# Reshaping a minibinder against a DUF2608 domain-containing protein

Our target is a DUF2608 domain-containing protein, with this sequence: MHNITSSFTTASSASEILELIKNITAEALIFLDVDDTIITPKSVTFRKPPYNQMLDRIKANKGNYDNFEEIVSNWRLQRKVILIDEEWGQVLNTLKKHYFVYALTQMSRGKFGNIPSMQEWRYEELKSLGIEFSDNKKLAIFNSAKKDDAVFYKGIFITGNHSKSGTLAKFSKELQASFIVFVDDRKNHIEDMQNYCEKNNIGFLGILFDGLKNLLGESEPKLARFQEQYLIENAEWLEDVEAYKLMAESS

We start from this minibinder: SSNSAAARVRRMLRGASRAVRILAYLLERLDEMPPGSNPRLKEALRQDMRSLAGAMTSEEYDQVMAAMDRAERESGESLSYHQRIVREGAR

Computed backbone of the complex, before any changes:
């Protein structure tokens, strides 16, 4: 009987991620979270809690909105996003020379409100910032046609209604993973993936990424409250400067 | 705070033209922001103030400058940075 390696650590920058991975077996598969790991909304509202938890609040009140999908899809389409670390593009290109590197993101697939294809939208959002993953086209052959199932698209694993570990389980036969590196900003996602890997005799390195703390900025309470209310009432997202203009006009 | 020089300016100008009221609102929001916070957002709002000042009539400009001068006298707080922004926009 062989003990597998299973470990957990923290990183605050893209270059620190590279240093942690450089000595891992060449057969490792690397999975990266997207939101609050690679990208985040540009608006200062998303720098600090509780204001940066806007989507969680809208989801928690989903039953209160006849147009929930319109609200959320319009926010996704209209927001500007930035890289959390300017070095992500270079780090990912370096990692891709030695490893298959994938995104693993919790979101729906297919049509969602005003987004015709969630997978295409996410791919183009990342590409606009110079971010692309390993497009192992063999994996796409195994995509289910079911609306709620996980899907692989151009290097991006999209969970649908599955957990992140459940998504990898759906592709386990095709992935044949012996070692997984998983980077996420949420500890419970890492714990879930660690448990999956241990249960299946897969080596594991979990990296909790907290690089968002390094972005300059502070949430402005009046701005944040106005932006959230405006989005809910109008299904339209206002960036900071435009929000202040409307706040000034209504004051 | 409601007693700040910036808040006084806004109260003095509440009956003014739309452009003047918007400028006074932005001035107060900028004044509330902590030093060193959100430098790109602050600069964007300063540029909006310059644009508003450039579009003002001379009567509107004089009204804004007089309100700032009075607010300084009454509060003891300097508004010199905001006065510079308005002058730059109006030139």
């Amino acid at each position: 009987m062989h003990n597998i390696t299973s470990s957990f650590t923290t990183a605050s920058s893209a270059s620190e991620i590279l240093e942690l991975i450089k000595n891992i077996t060449a057969e490792a598969l690397i999975f990266l979270d997207v939101d609050d790991t690679i990208i985040t909304p540009k608006s200062v509202t998303f720098r600090k809690p509780p204001y940066n938890q806007m989507l969680d609040r809208i989801k928690a009140n989903k039953g209160n909105y006849d147009n929930f999908e319109e609200i959320v899809s319009n926010w996704r389409l209209q927001r500007k996003v930035i890289l959390i670390d300017e070095e992500w593009g270079q780090v990912l290109n370096t990692l891709k020379k030695h490893y298959f590197v994938y995104a693993l993101t919790q979101m729906s697939r297919g049509k969602f409100g005003n987004i015709p294809s969630m997978q295409e939208w996410r791919y183009e959002e990342l590409k606009s910032l110079g971010i692309e993953f390993s497009d192992n086209k063999k994996l796409a052959i195994f995509n289910s046609a079911k609306k709620d199932d996980a899907v692989f698209y151009k290097g991006i694993f999209i969970t649908g209604n599955h957990s992140k570990s459940g998504t990898l389980a759906k592709f386990s036969k095709e992935l044949q993973a012996s070692f997984i590196v998983f980077v996420d900003d949420r500890k419970n996602h890492i714990e879930d993936m660690q448990n999956y890997c241990e249960k299946n005799n897969i080596g594991f390195l979990g990296i909790l990424f907290d690089g968002l703390k390094n972005l300059l900025g502070e949430s402005e309470p009046k701005l944040a409250r106005f932006q959230e209310q405006y989005l809910i009432e109008n299904a339209e997202w206002l960036e900071d400067v435009e929000a202040y203009k409307l706040m000034a006009e209504s004051s | 705070s409601s007693n700040s020089a910036a808040a006084r300016v806004r109260r003095m100008l509440r009956g003014a033209s739309r452009a003047v009221r918007i400028l006074a609102y932005l001035l107060e929001r900028l004044d509330e922001m902590p030093p060193g916070s959100n430098p790109r957002l602050k600069e964007a709002l300063r540029q909006d103030m310059r644009s508003l000042a450039g579009a003002m009539t001379s009567e509107e400009y004089d009204q804004v400058m007089a309100a700032m001068d009075r607010a300084e006298r009454e509060s003891g707080e300097s508004l010199s940075y905001h006065q510079r922004i308005v002058r730059e926009g109006a030139r």

Every structure and binding outcome we discuss comes from a computer prediction, and none has been measured.

## Arg18→Phe/Leu26→Tyr

Predicted binding with Arg18→Phe/Leu26→Tyr worsens. In the starting design, the binder's Arg18, on helix 2, forms a salt bridge with target Glu249, while Leu26 just grazes target Tyr244. Phenylalanine cannot supply that charge, and tyrosine needs more room than leucine. The variant has no reliable placement on the target, so we cannot inspect its contacts. The starting design remains our reference, the best so far, on which each step builds.

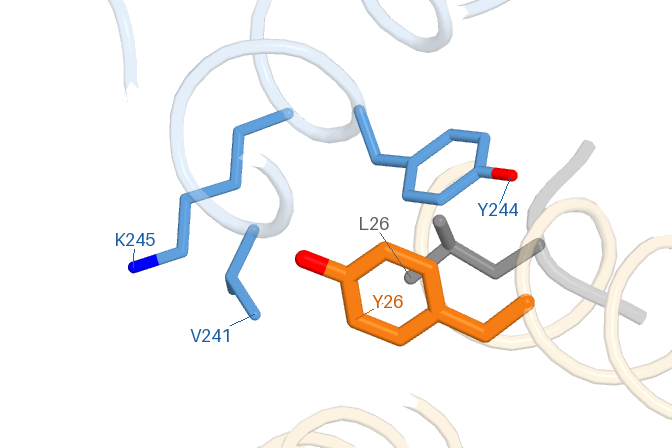
Leu26→Tyr beside target Val241, Tyr244 and Lys245, with the old side chain gray, the new one orange and target residues blue. These views use one predicted model apiece and draw its polar contacts as dashes; the text follows the consensus of the predictions, so the two can differ.

## Arg10→Asn/Leu45→Asn

Modelled binding of the target deteriorates sharply after Arg10→Asn/Leu45→Asn. Arg10, on the binder's helix 1, hydrogen-bonds to target Ser251, and Leu45, on helix 3, rests against target Tyr244. Asparagine has less reach than arginine and is a polar substitute for leucine against a ring. Either could matter, but the complex becomes too uncertain to tell.

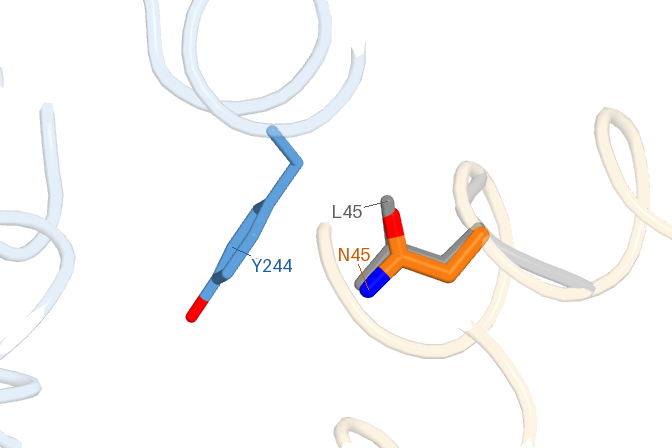
Leu45→Asn near target Tyr244, with the variant overlaid on the reference pose.

## Met33→Lys/Pro34→Lys/Asn38→Val/Leu41→Phe

With Met33→Lys/Pro34→Lys/Asn38→Val/Leu41→Phe applied, binding is predicted to be greatly reduced. In the reference, Met33 in the loop and Leu41 on helix 3 both lean on target Tyr244. Loop residue Asn38 hydrogen-bonds to target Glu220 and the backbone of Glu218, while Pro34 only brushes Glu220. Valine's side chain cannot make those bonds, and we also add charge and bulk around the tyrosine. No dependable pose emerges, and we cannot apportion the loss.

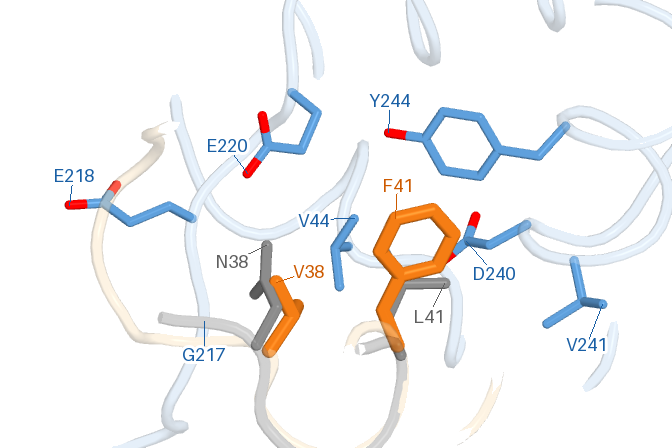
Asn38→Val/Leu41→Phe overlaid on the reference pose, near target Val44, Glu218, Glu220 and Tyr244.

## Pro34→Lys/Met65→Arg

For the binder in complex with the target, Pro34→Lys/Met65→Arg is predicted to be a strongly affinity-enhancing change. Binder position 34 trades a faint touch on target Glu220 for one on Glu218, and position 65, on helix 4, has no lasting contact before or after. Elsewhere, the binder's Leu26 settles against target Tyr244, and Ser37 against Glu218.

A positive charge plausibly suits this acidic target loop, and removing proline may let the binder's loop adjust. But Lys34 was also in the previous variant, and neither replacement is tested alone. We carry both forward in a new reference.

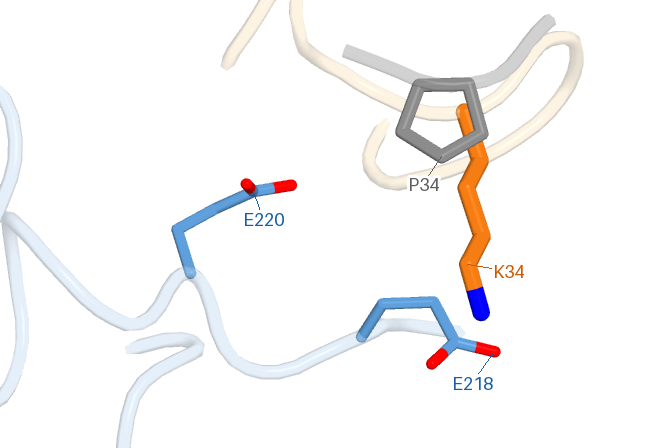
Pro34→Lys beside target Glu218 and Glu220.

## Arg18→Glu/Leu45→Asn

For the Arg18→Glu/Leu45→Asn variant, computed affinity relative to the reference falls steeply. The binder's Arg18 pairs with target Glu249, so glutamate would turn attraction into repulsion. Leu45, now touching target Val241 as well as Tyr244, again gives way to a polar group. Both explanations are inferences, since the variant finds no clear binding position. We keep the reference.

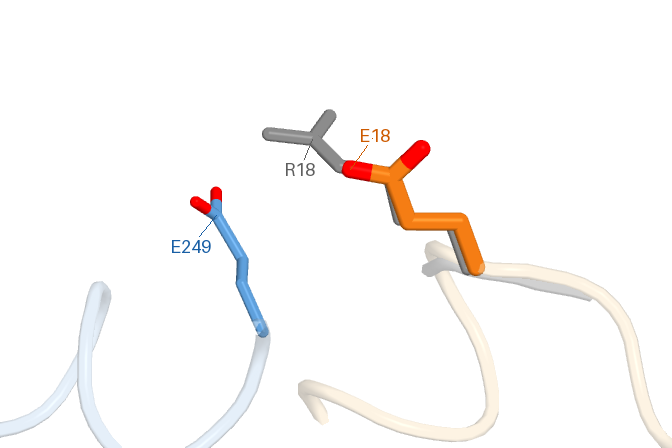
Arg18→Glu near target Glu249, with the variant overlaid on the reference pose.

## Arg29→Gln/Leu41→Ile

Predicted binding with Arg29→Gln/Leu41→Ile worsens considerably. Arg29, on the binder's helix 2, lies against target Tyr244 but also near the like charge of Lys222. Leu41 fits against target Val44, Asp240 and Tyr244. Glutamine removes the repulsion, and isoleucine stays hydrophobic, yet the pose becomes unreliable. Perhaps arginine's contact with the ring outweighs its electrostatic cost, or isoleucine branches too near the backbone to fit.

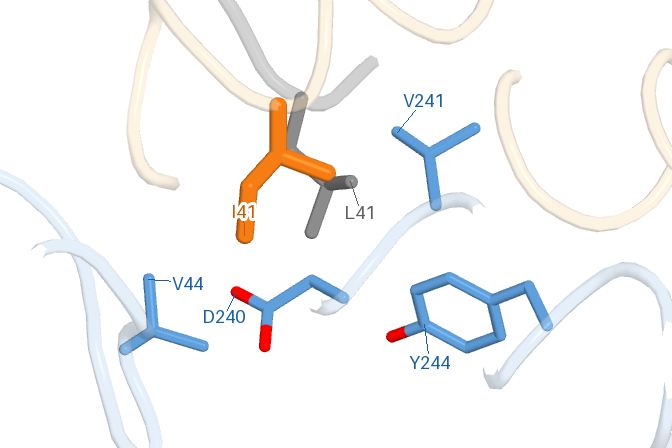
Leu41→Ile among target Val44, Asp240, Val241 and Tyr244.

## Tyr25→Leu

Modelled binding deteriorates sharply after Tyr25→Leu. Here we have a single replacement, so the attribution is clean. The binder's Tyr25, on helix 2, spreads across target Met247, Ala248 and Ser251. With leucine, the complex is no longer convincingly defined. The likely lesson is that this patch needs a broad side chain, and hydrophobicity alone is insufficient.

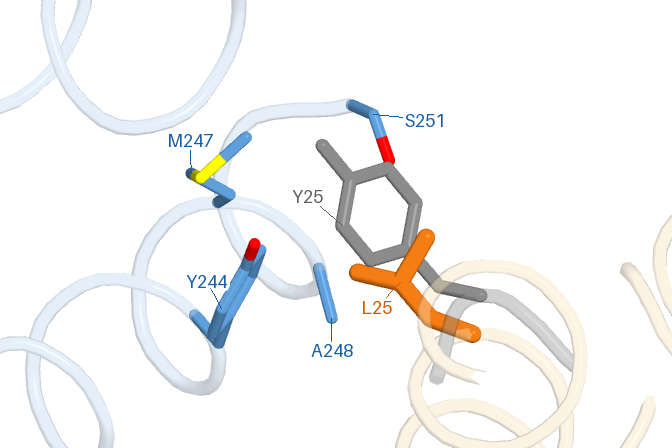
Tyr25→Leu beside target Tyr244, Met247, Ala248 and Ser251.

## Arg18→Ile/Arg29→His

With Arg18→Ile/Arg29→His applied, binding is expected to be much reduced. These binder arginines contact target Glu249 and Tyr244, respectively. Isoleucine cannot form a salt bridge, and histidine is shorter than arginine and mostly neutral. Again we have no trustworthy pose. Every variant lacking Arg18 has lost ground, although each carries a second replacement.

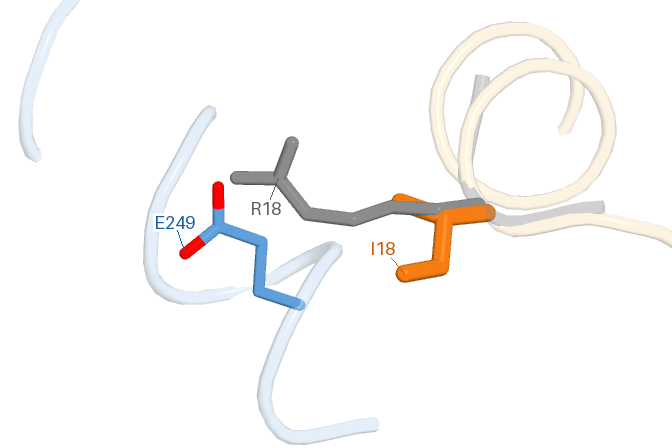
Arg18→Ile near target Glu249, with the variant overlaid on the reference pose.

## Asp48→Glu

In the modelled complex, Asp48→Glu is an affinity-enhancing change. The binder's Asp48, on helix 3, already forms a salt bridge with target Lys245. Glutamate keeps it and also nestles against Val241 and Lys245, so the extra methylene probably buys closer packing at the same charge.

Notice that helix 2 adjusts too. The binder's Ile22 shifts from target Glu249 to Lys245, Tyr25 gains Tyr244 and leaves Ser251, and Glu32 loses its salt bridge with Lys222. This design becomes the reference.

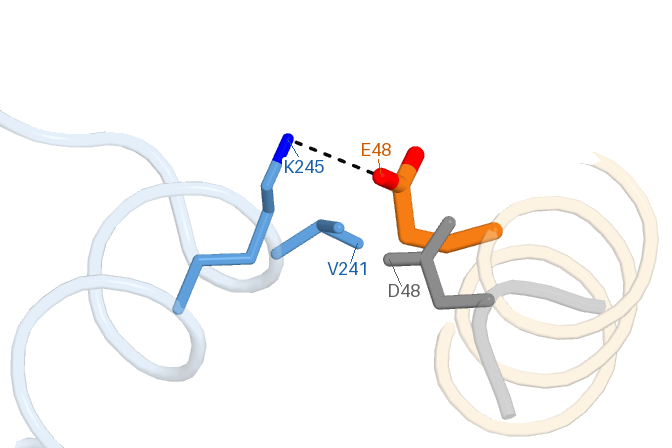
Asp48→Glu beside target Val241 and Lys245.

## Asp31→His/Ala44→Asp/Leu45→Ile/Tyr81→Asp

For the Asp31→His/Ala44→Asp/Leu45→Ile/Tyr81→Asp variant, predicted affinity relative to the reference rises. On the binder's helix 3, Ala44 hardly reaches target Val241, whereas Asp44 makes a salt bridge with target Lys42. Ile45 preserves leucine's nonpolar contact with Tyr244. Binder positions 31 and 81 make no sustained target contact in either form. The new charge pair is the most visible explanation, but it is not isolated. All four replacements enter the reference.

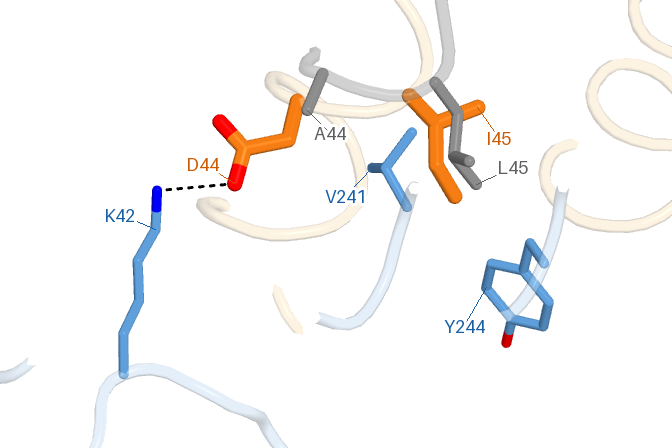
Ala44→Asp/Leu45→Ile near target Lys42, Val241 and Tyr244.

## Asn38→Gly

Predicted binding with Asn38→Gly holds. The binder's Asn38 sits against target Val44, Gly217 and Glu218 and hydrogen-bonds to Glu220 and the Glu218 backbone. Glycine gives up those bonds and only skims the area, while binder Arg40 gains contact with target Ile82. That contact, or added loop flexibility, may compensate. The hydrogen bonds thus appear dispensable here, but with no clear gain we retain Asn38.

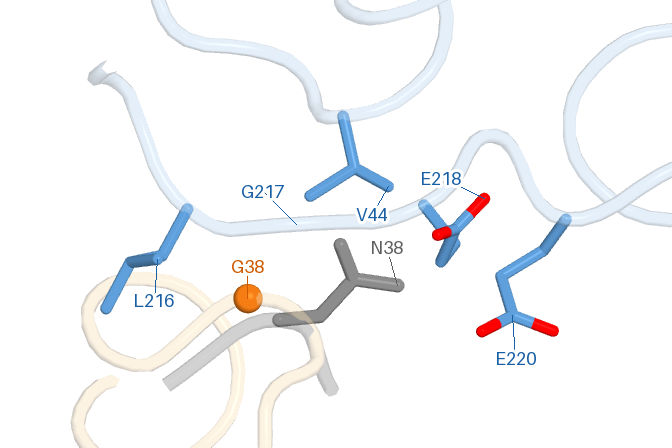
Asn38→Gly near target Val44, Leu216, Gly217, Glu218 and Glu220.

## Arg40→Thr/Leu41→His/Asp44→Met/Glu48→Met

Modelled binding deteriorates markedly after Arg40→Thr/Leu41→His/Asp44→Met/Glu48→Met. All four sit on the binder's helix 3. Position 40 swaps a glancing contact with target Ile82 for one with Leu216. His41 keeps leucine's neighbors and adds a hydrogen bond to Tyr244. Met44 lies against target Asp240, Val241 and Tyr244, and Met48 against Val241, but the salt bridges to Lys42 and Lys245 disappear.

Elsewhere, the binder's Tyr25 leaves target Tyr244, Asn38 loses Val44 and Glu220, and Arg29 approaches the like charge of Lys222. The new contacts apparently fail to repay these losses, though no single replacement can be blamed.

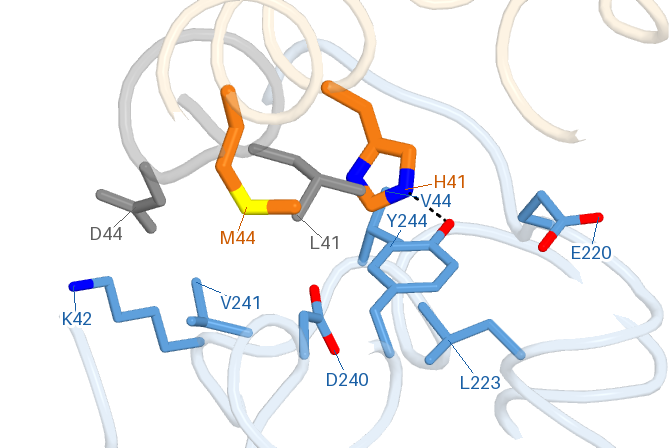
Leu41→His/Asp44→Met near target Lys42, Val44, Asp240, Val241 and Tyr244.

## Arg29→Tyr

With Arg29→Tyr applied, binding is predicted to be greatly reduced. Like arginine, the binder's Tyr29 rests on target Tyr244, and it adds hydrogen bonds to that residue and Glu220. The contacts therefore do not explain the loss. Together with the glutamine and histidine variants, this suggests that arginine's long, positively charged side chain matters here. The reference stands.

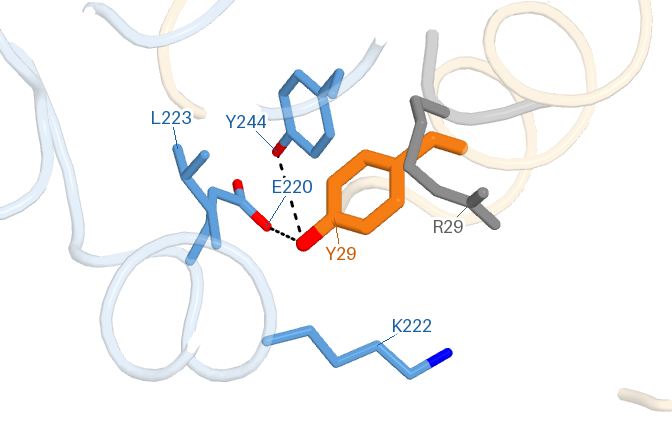
Arg29→Tyr among target Glu220, Lys222, Leu223 and Tyr244.

## Ile22→Gln/Tyr25→Ala/Leu26→Phe/Asn38→His

For the binder in complex with the target, Ile22→Gln/Tyr25→Ala/Leu26→Phe/Asn38→His is computed to be a strongly affinity-reducing change. In the reference, Ile22 touches target Lys245, Tyr25 covers Tyr244, Met247 and Ala248, and Leu26 meets Tyr244. The replacements make the first polar, strip the ring from the second and enlarge the third, while histidine adds bulk beside the target loop at Glu218. No credible pose results. Losing Tyr25 could suffice, given the leucine variant, but the others may contribute.

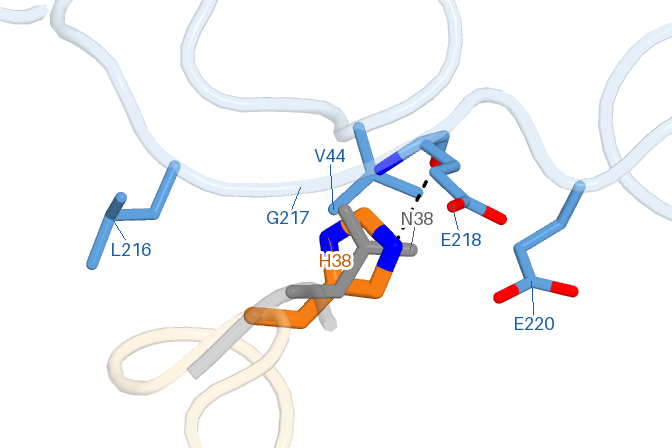
Asn38→His near target Val44, Leu216, Gly217, Glu218 and Glu220.

## What this target wants from a binder

The best design carries Asp31→His/Pro34→Lys/Ala44→Asp/Leu45→Ile/Asp48→Glu/Met65→Arg/Tyr81→Asp. It is predicted to bind far better than the starting design, and its interface is modelled with confidence.

Here is its sequence: SSNSAAARVRRMLRGASRAVRILAYLLERLHEMKPGSNPRLKEDIRQEMRSLAGAMTSEEYDQVRAAMDRAERESGESLSDHQRIVREGAR

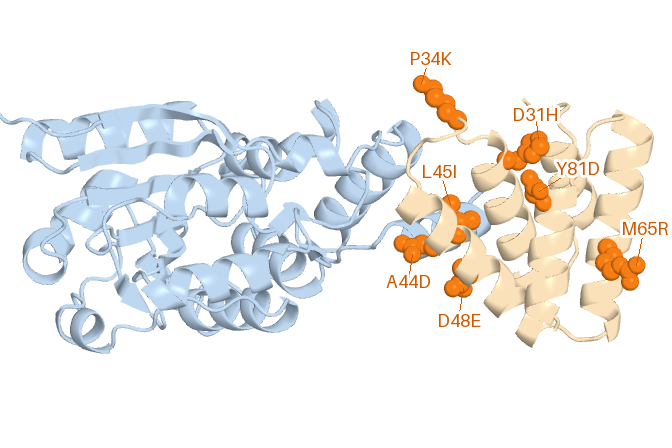
The whole final complex, with the target pale blue, the binder pale orange and side chains that differ from the start as orange spheres.

The predictions favor surrounding target Tyr244 with binder positions 25, 26, 29, 41 and 45. They prefer tyrosine to leucine at 25 and arginine to tyrosine at 29, both shown by single replacements. More tentatively, they favor aliphatic side chains at 26, 41 and 45, and at 22 against target Lys245.

Around that center, they favor complementary charges. The binder's Arg18 pairs with target Glu249, Asp44 with Lys42, Glu48 with Lys245 and, in the final model, Lys34 with Glu218. Among these, only the advantage of glutamate over aspartate at 48 is isolated. Arg10 keeps a hydrogen bond to target Ser251, while binder position 38 accepts either asparagine or glycine.

The predictions argue against shrinking Tyr25 or replacing Arg29 and, less directly, against giving up the salt bridges or putting polar groups at 41 and 45. Extra hydrogen bonds alone are no assurance of better predicted binding.